# Substitutions in a minibinder against a polymerase nucleotidyl transferase domain-containing protein

The target is a polymerase nucleotidyl transferase domain-containing protein from Pseudomonadota.

Target sequence: MNADDQPALSKSTLLRQLGVSERDIEDVCSQYGIKRLTVFGSAARGEMRPDSDVDLMIEYSMNVQPSLGDLAEARDAFMRLFGGRDVDLTTPSILRNPYRRKAIEREKRELYAA

Starting binder sequence: GPPPETETRLIKTPDFDLRLKVEREPDGIIEIYEIIGTKDGKTVNLRAKLPVTVPLSAIKEFVARRLAQ

The predicted pose of the binder on its target:
Amino acid sequence: MNADDQPALSKSTLLRQLGVSERDIEDVCSQYGIKRLTVFGSAARGEMRPDSDVDLMIEYSMNVQPSLGDLAEARDAFMRLFGGRDVDLTTPSILRNPYRRKAIEREKRELYAA
Amino acid sequence: GPPPETETRLIKTPDFDLRLKVEREPDGIIEIYEIIGTKDGKTVNLRAKLPVTVPLSAIKEFVARRLAQ
């Protein structure tokens, strides 16, 4: 490992930067049937600016089949939770691309797991 | 590796303007990145990566419902 492979922010630091508690995250995830929530991108790297989006990867519980409306409501809930910041929702399918997988695995931080 | 390429696809509907932003990966995979619906100055969107196989009817229904709220 060299200096260019520095790990992403700790979970506690990330929560503070996003202005949220673990309970806040748990409440939204539980409400929308999300079993795992992961942050990546500039937020996870500690490079957020006031206008930065929050990149989220969400996994739904096996028995949950969200509609597009459900996805939109979850996105709106996270936007409100993060003080109105835009949110980019992705699913684990983004990891099928090996270049994206390598970059994301290096920096990602799990915020919630059921 | 090279970044994915983004393009906009305009889809005509009788009731609203519908645009899909899609990403093309170097390996040929195409995913929907953003759904944008516009009618009478009102705009709704969903930013989420979805497989291009998501039925167009589901996309149209989502947009119609959100524009009508």

All structures and binding effects described here come from computation rather than measurement.

## 1. Mutant L46V

Binder L46, on strand 4, rests against target helix residues L68, L71 and A72. With L46V in the binder, the predicted verdict is worse binding, and the starting design remains the parent sequence. The mutant cannot be placed reliably on the target; valine may be too short to fill this hydrophobic patch.

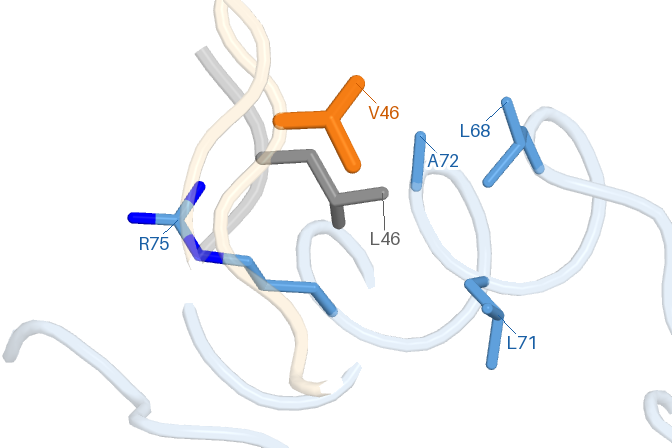
L46V beside target L68, L71, A72 and R75, with the old side chain gray, the new one orange and target residues blue. Each close-up shows one of several predicted models, with close polar atoms joined by dashes; the text counts only contacts that most of the models share.

## 2. Mutant P26T, R47Q, F62H

In the binder, loop residue P26 grazes target N97, and F62 on helix 1 covers target L68, G69 and A72. Binder R47, on strand 4, forms salt bridges with target D53, D86 and D88. Predicted affinity after these substitutions is reduced. No dependable complex emerges, and either the lost charge or the more polar ring could be responsible.

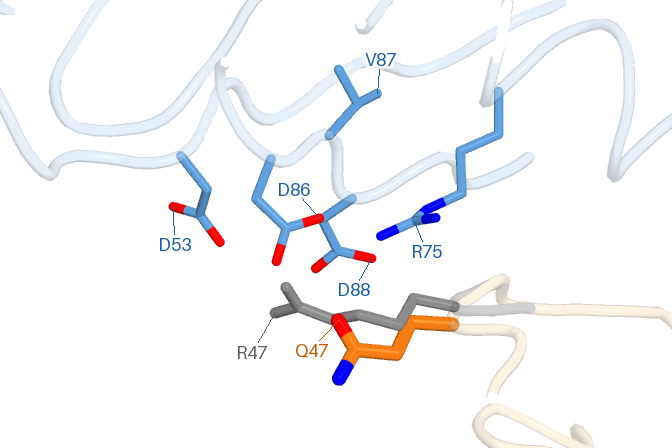
R47Q with target D53, R75, D86 and D88.

## 3. Mutant L46E

L46E puts a carboxylate where the binder's leucine meets target L68, L71 and A72. Modelled binding under this substitution is impaired. The geometry is uncertain, but burying a charge against nonpolar side chains is probably costly.

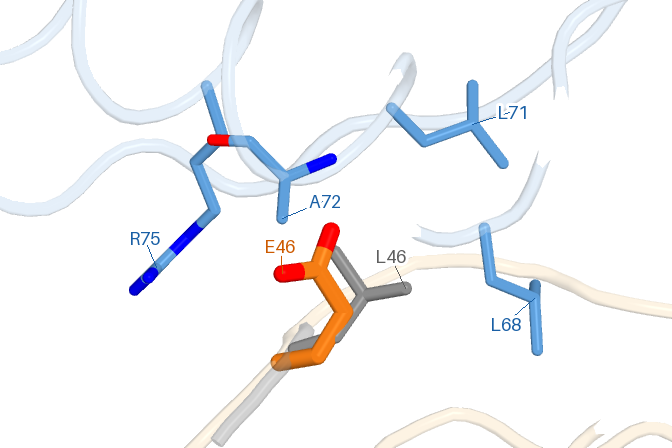
L46E laid onto the parent's pose, near target L68, L71, A72 and R75.

## 4. Mutant P4E, E23Q, N45W

Binder loop residue P4 brushes target R100, with which binder E23 on strand 2 forms a salt bridge. Binder N45, on strand 4, hydrogen-bonds to target R75. Once these substitutions are introduced, the design is predicted to become a weaker binder. Its placement is unresolved; disrupted polar pairing is a plausible cause, though no substitution is isolated.

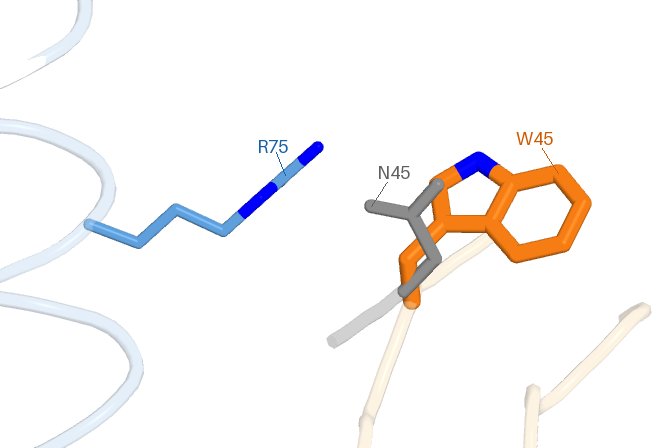
N45W laid onto the parent's pose, beside target R75.

## 5. Mutant E25Q, A58G, F62I

Binder E25, on strand 2, hydrogen-bonds to target N97 and pairs with target R100. On the binder's helix, A58 skims target L68, while F62 lies against target L68, G69 and A72. This mutant's computed engagement with the target likely fades. No trustworthy structure results, but a lost charge, a more flexible helix or a missing aromatic ring could each contribute.

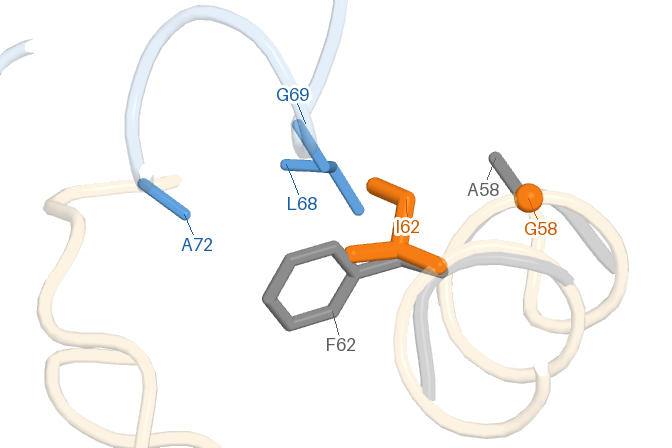
F62I and A58G laid onto the parent's pose, with target L68, G69 and A72.

## 6. Mutant R47N, K49Q

Binder R47 and loop residue K49 both form backbone hydrogen bonds with target L89. The arginine also reaches the target's aspartates, and the lysine leans on target T90. The predicted call for R47N with K49Q is worse. The binding mode is unclear, although removing positive charge beside an acidic cluster offers a likely explanation.

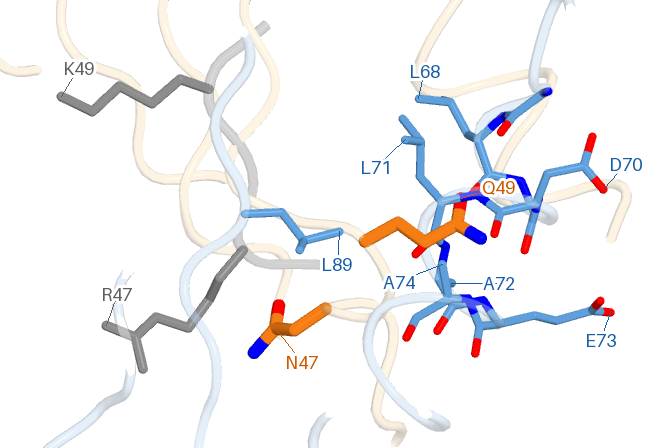
R47N and K49Q with target residues S67 through A74 and L89.

## 7. Mutant A48L, I59V, F62M

Binder A48, on strand 4, only just reaches target L89. Binder helix residues I59 and F62 contact target L68, the latter also meeting target G69 and A72. The predicted verdict on these substitutions is worsened binding. With no reliable arrangement to inspect, poorer coverage of the target helix is only a possibility.

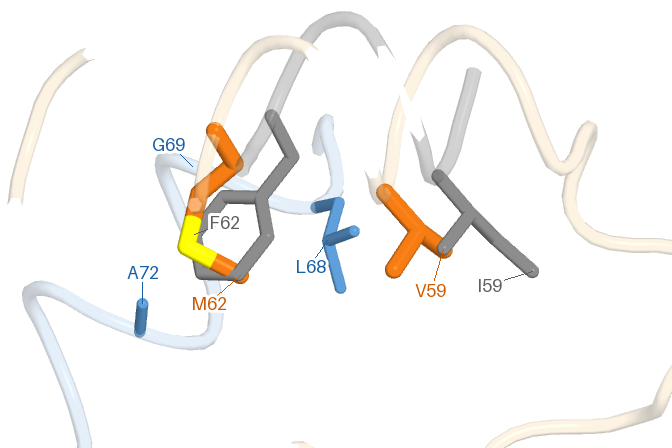
F62M and I59V with target L68, G69 and A72.

## 8. Mutant K49R

Binder K49 bonds to the backbone of target L89, touches target T90 and sits near the like charge of target R100. Predicted affinity after K49R is greatly improved, and this mutant becomes the parent sequence.

Arginine keeps those contacts and adds a hydrogen bond to target T90, while binder E31 gains one to target S93. The guanidinium group offers more hydrogen-bond donors than lysine's amine, which may explain a gain without any change in charge.

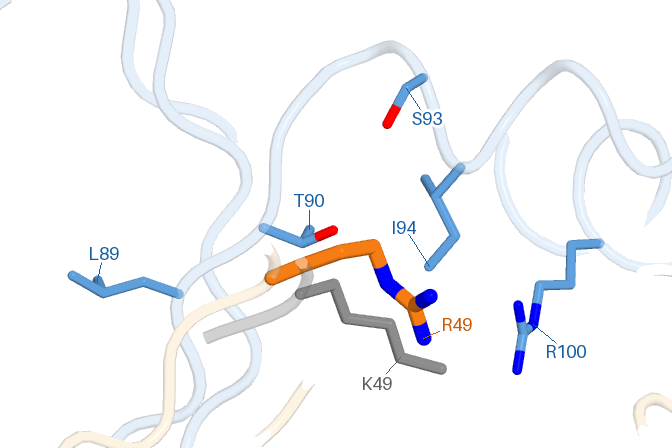
K49R with target L89, T90, S93, I94 and R100.

## 9. Mutant D27Q, L46M

In the new parent, binder loop residue D27 forms a salt bridge with target R96, and binder L46 nestles against target L68, L71 and A72. Modelled binding under D27Q and L46M is severely impaired. The complex is poorly defined; the missing ion pair, methionine's greater flexibility or both may be to blame.

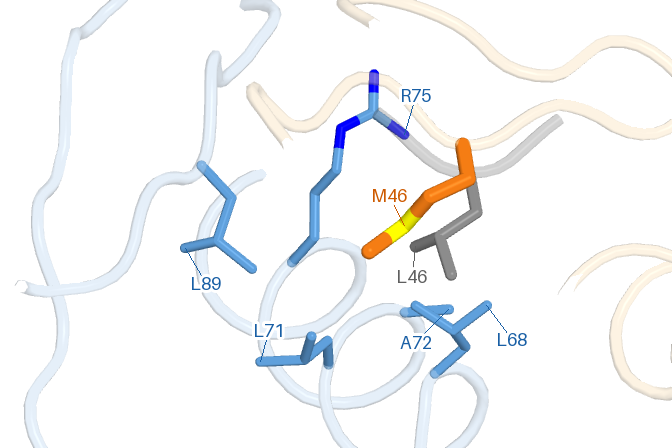
L46M with target L68, L71, A72, R75 and L89.

## 10. Mutant E31H, A48P

Binder E31, on strand 3, hydrogen-bonds to target S93, and binder A48 now rests on target L89. Once E31H and A48P are introduced, the design is expected to bind far more weakly. No credible placement is found. Proline lacks an amide hydrogen and may distort the strand that pairs with target L89, although E31H could also contribute.

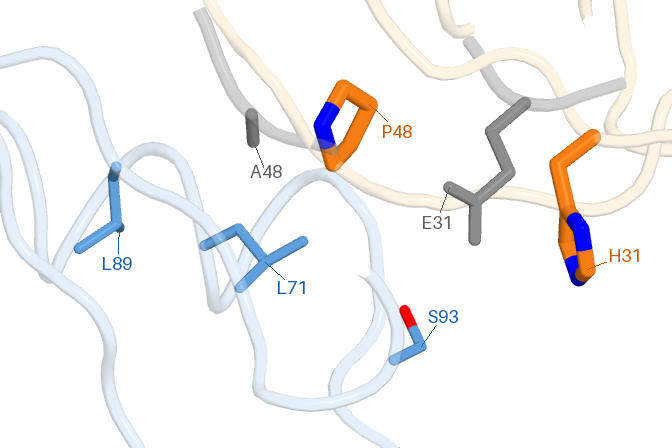
A48P and E31H with target L71, L89 and S93.

## 11. Mutant T6R, L10I

Binder T6 and L10 lie on strand 1, and neither contacts the target consistently. With T6R and L10I, computed engagement likely intensifies, and both join K49R in the parent sequence. Binder I10 still makes no persistent contact, and binder R6 approaches the like charge of target R100, so the contacts do not explain the gain.

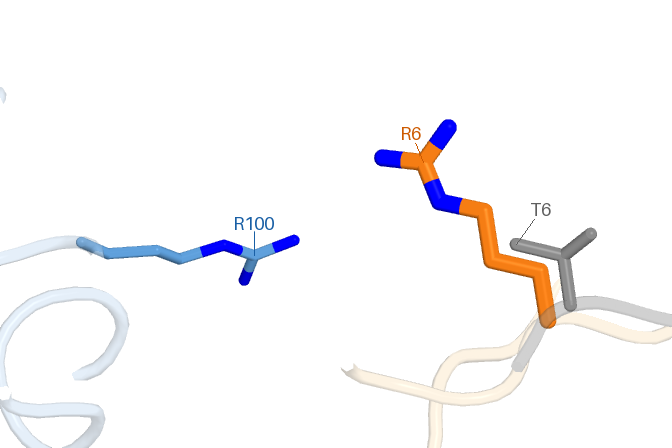
T6R with target R100.

## 12. Mutant N45R, L46V, R49K

Here binder N45 grazes target R75, binder L46 contacts target L71 and A72, and binder R49 lies along target T90 and I94. The predicted call for these substitutions is far worse. The bound geometry is unresolved. L46V was unfavorable alone and R49K reverses an earlier gain, while N45R may add repulsion from target R75.

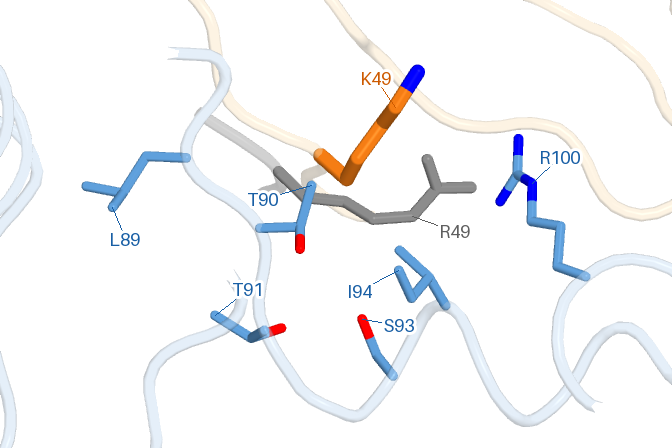
R49K with target L89, T90, S93, I94 and R100.

## 13. Mutant I29E, E31Y, A48H

On binder strand 3, I29 leans against target R96, and E31 bonds to target S93 and R96. Binder A48 touches target L89. The predicted verdict on these substitutions is improved binding, and all three enter the parent sequence.

Binder H48 hydrogen-bonds to target Y60 and fits against target L71 and L89. Binder Y31 rests on target S93 and hydrogen-bonds to target R96, whereas binder E29 has no lasting contact. Binder N45 and R49 gain hydrogen bonds to target R75 and S93, respectively. The polar rings may fill space while satisfying bonding partners, but their separate contributions are unknown.

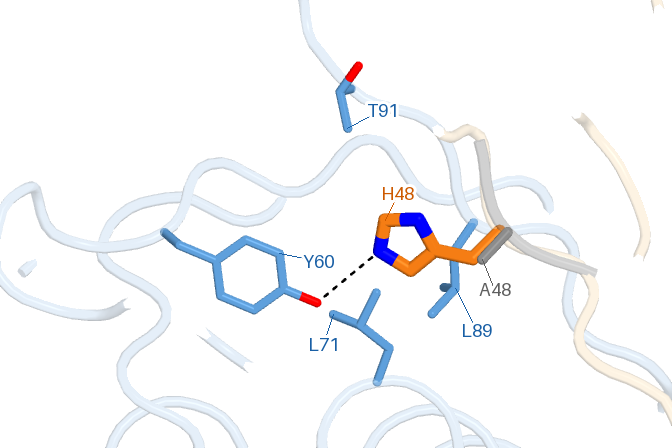
A48H with target Y60, L71, L89 and T91.

## 14. Mutant R49K

Binder R49 contacts target T90 and I94 and bonds to target L89 and S93. Predicted affinity after R49K alone is reduced. Lysine retains these contacts except that with target I94. Binder E25 loses its salt bridge to target R100 and binder Y31 its contact with target S93, although binder P26 now meets target Y99. Arginine's longer reach probably supports this network better.

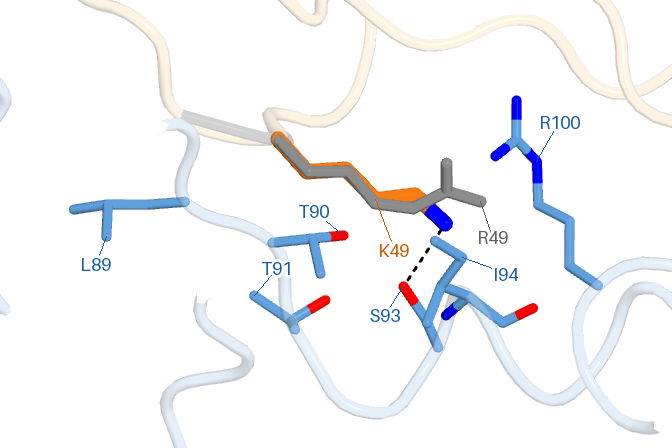
R49K with target L89, T90, S93, I94 and R100.

## 15. Mutant R47I

Binder R47 pairs with target D53, D86 and D88, lies against target R75 and bonds to the backbone of target L89. Modelled binding under R47I is severely impaired. Isoleucine keeps only the contact with target R75, to which binder N45 loses its hydrogen bond. The acidic cluster appears to need a long, positively charged partner.

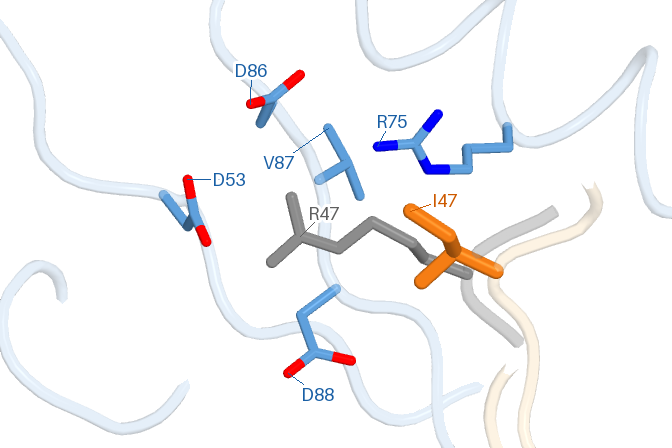
R47I with target D53, R75, D86 and D88.

## 16. Mutant G1D, L46H

The binder's N-terminal G1 brushes target Y99, and binder L46 sits against target L71 and A72. Once G1D and L46H are introduced, the design is predicted to become a much weaker binder. Its position on the target is uncertain. Histidine probably suits the hydrophobic patch poorly, though an effect of G1D cannot be excluded.

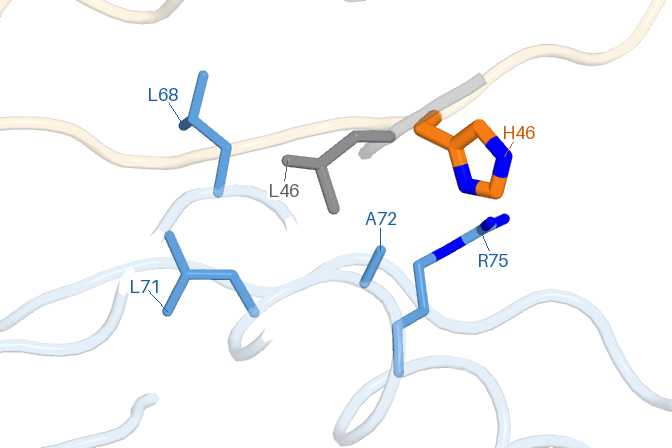
L46H laid onto the parent's pose, near target L68, L71, A72 and R75.

## The final design and the target's preferences

The best design is mutant 13, which carries T6R, L10I, I29E, E31Y, A48H and K49R. Its interface is modelled with confidence, and it is predicted to bind far better than the starting design.

Final binder sequence: GPPPERETRIIKTPDFDLRLKVEREPDGEIYIYEIIGTKDGKTVNLRHRLPVTVPLSAIKEFVARRLAQ

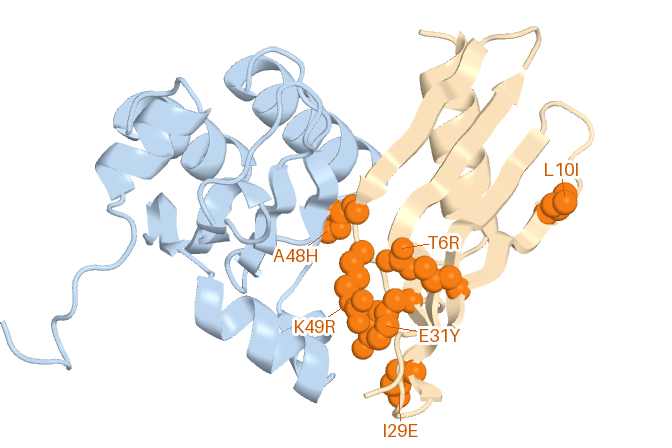
The final complex, with the target pale blue, the binder pale orange and side chains that differ from the start as orange spheres.

The predictions favor a binder whose strand 4 and following loop pair with the backbone of target L89. Arginine is preferred at binder position 47, facing target D53, D86 and D88, and at position 49, beside target T90, S93 and I94, where even lysine falls short. Leucine is favored at binder position 46, against target L71 and A72.

Evidence elsewhere comes from combined substitutions and is less certain. It favors binder H48 toward target Y60 and binder Y31 toward target R96. It also supports keeping the binder's acidic E23 and E25 near target R100, and its hydrophobic I59 and F62 over target L68. The predictions argue against a shorter or polar side chain at binder position 46, loss of positive charge at 47 and, more tentatively, proline at 48.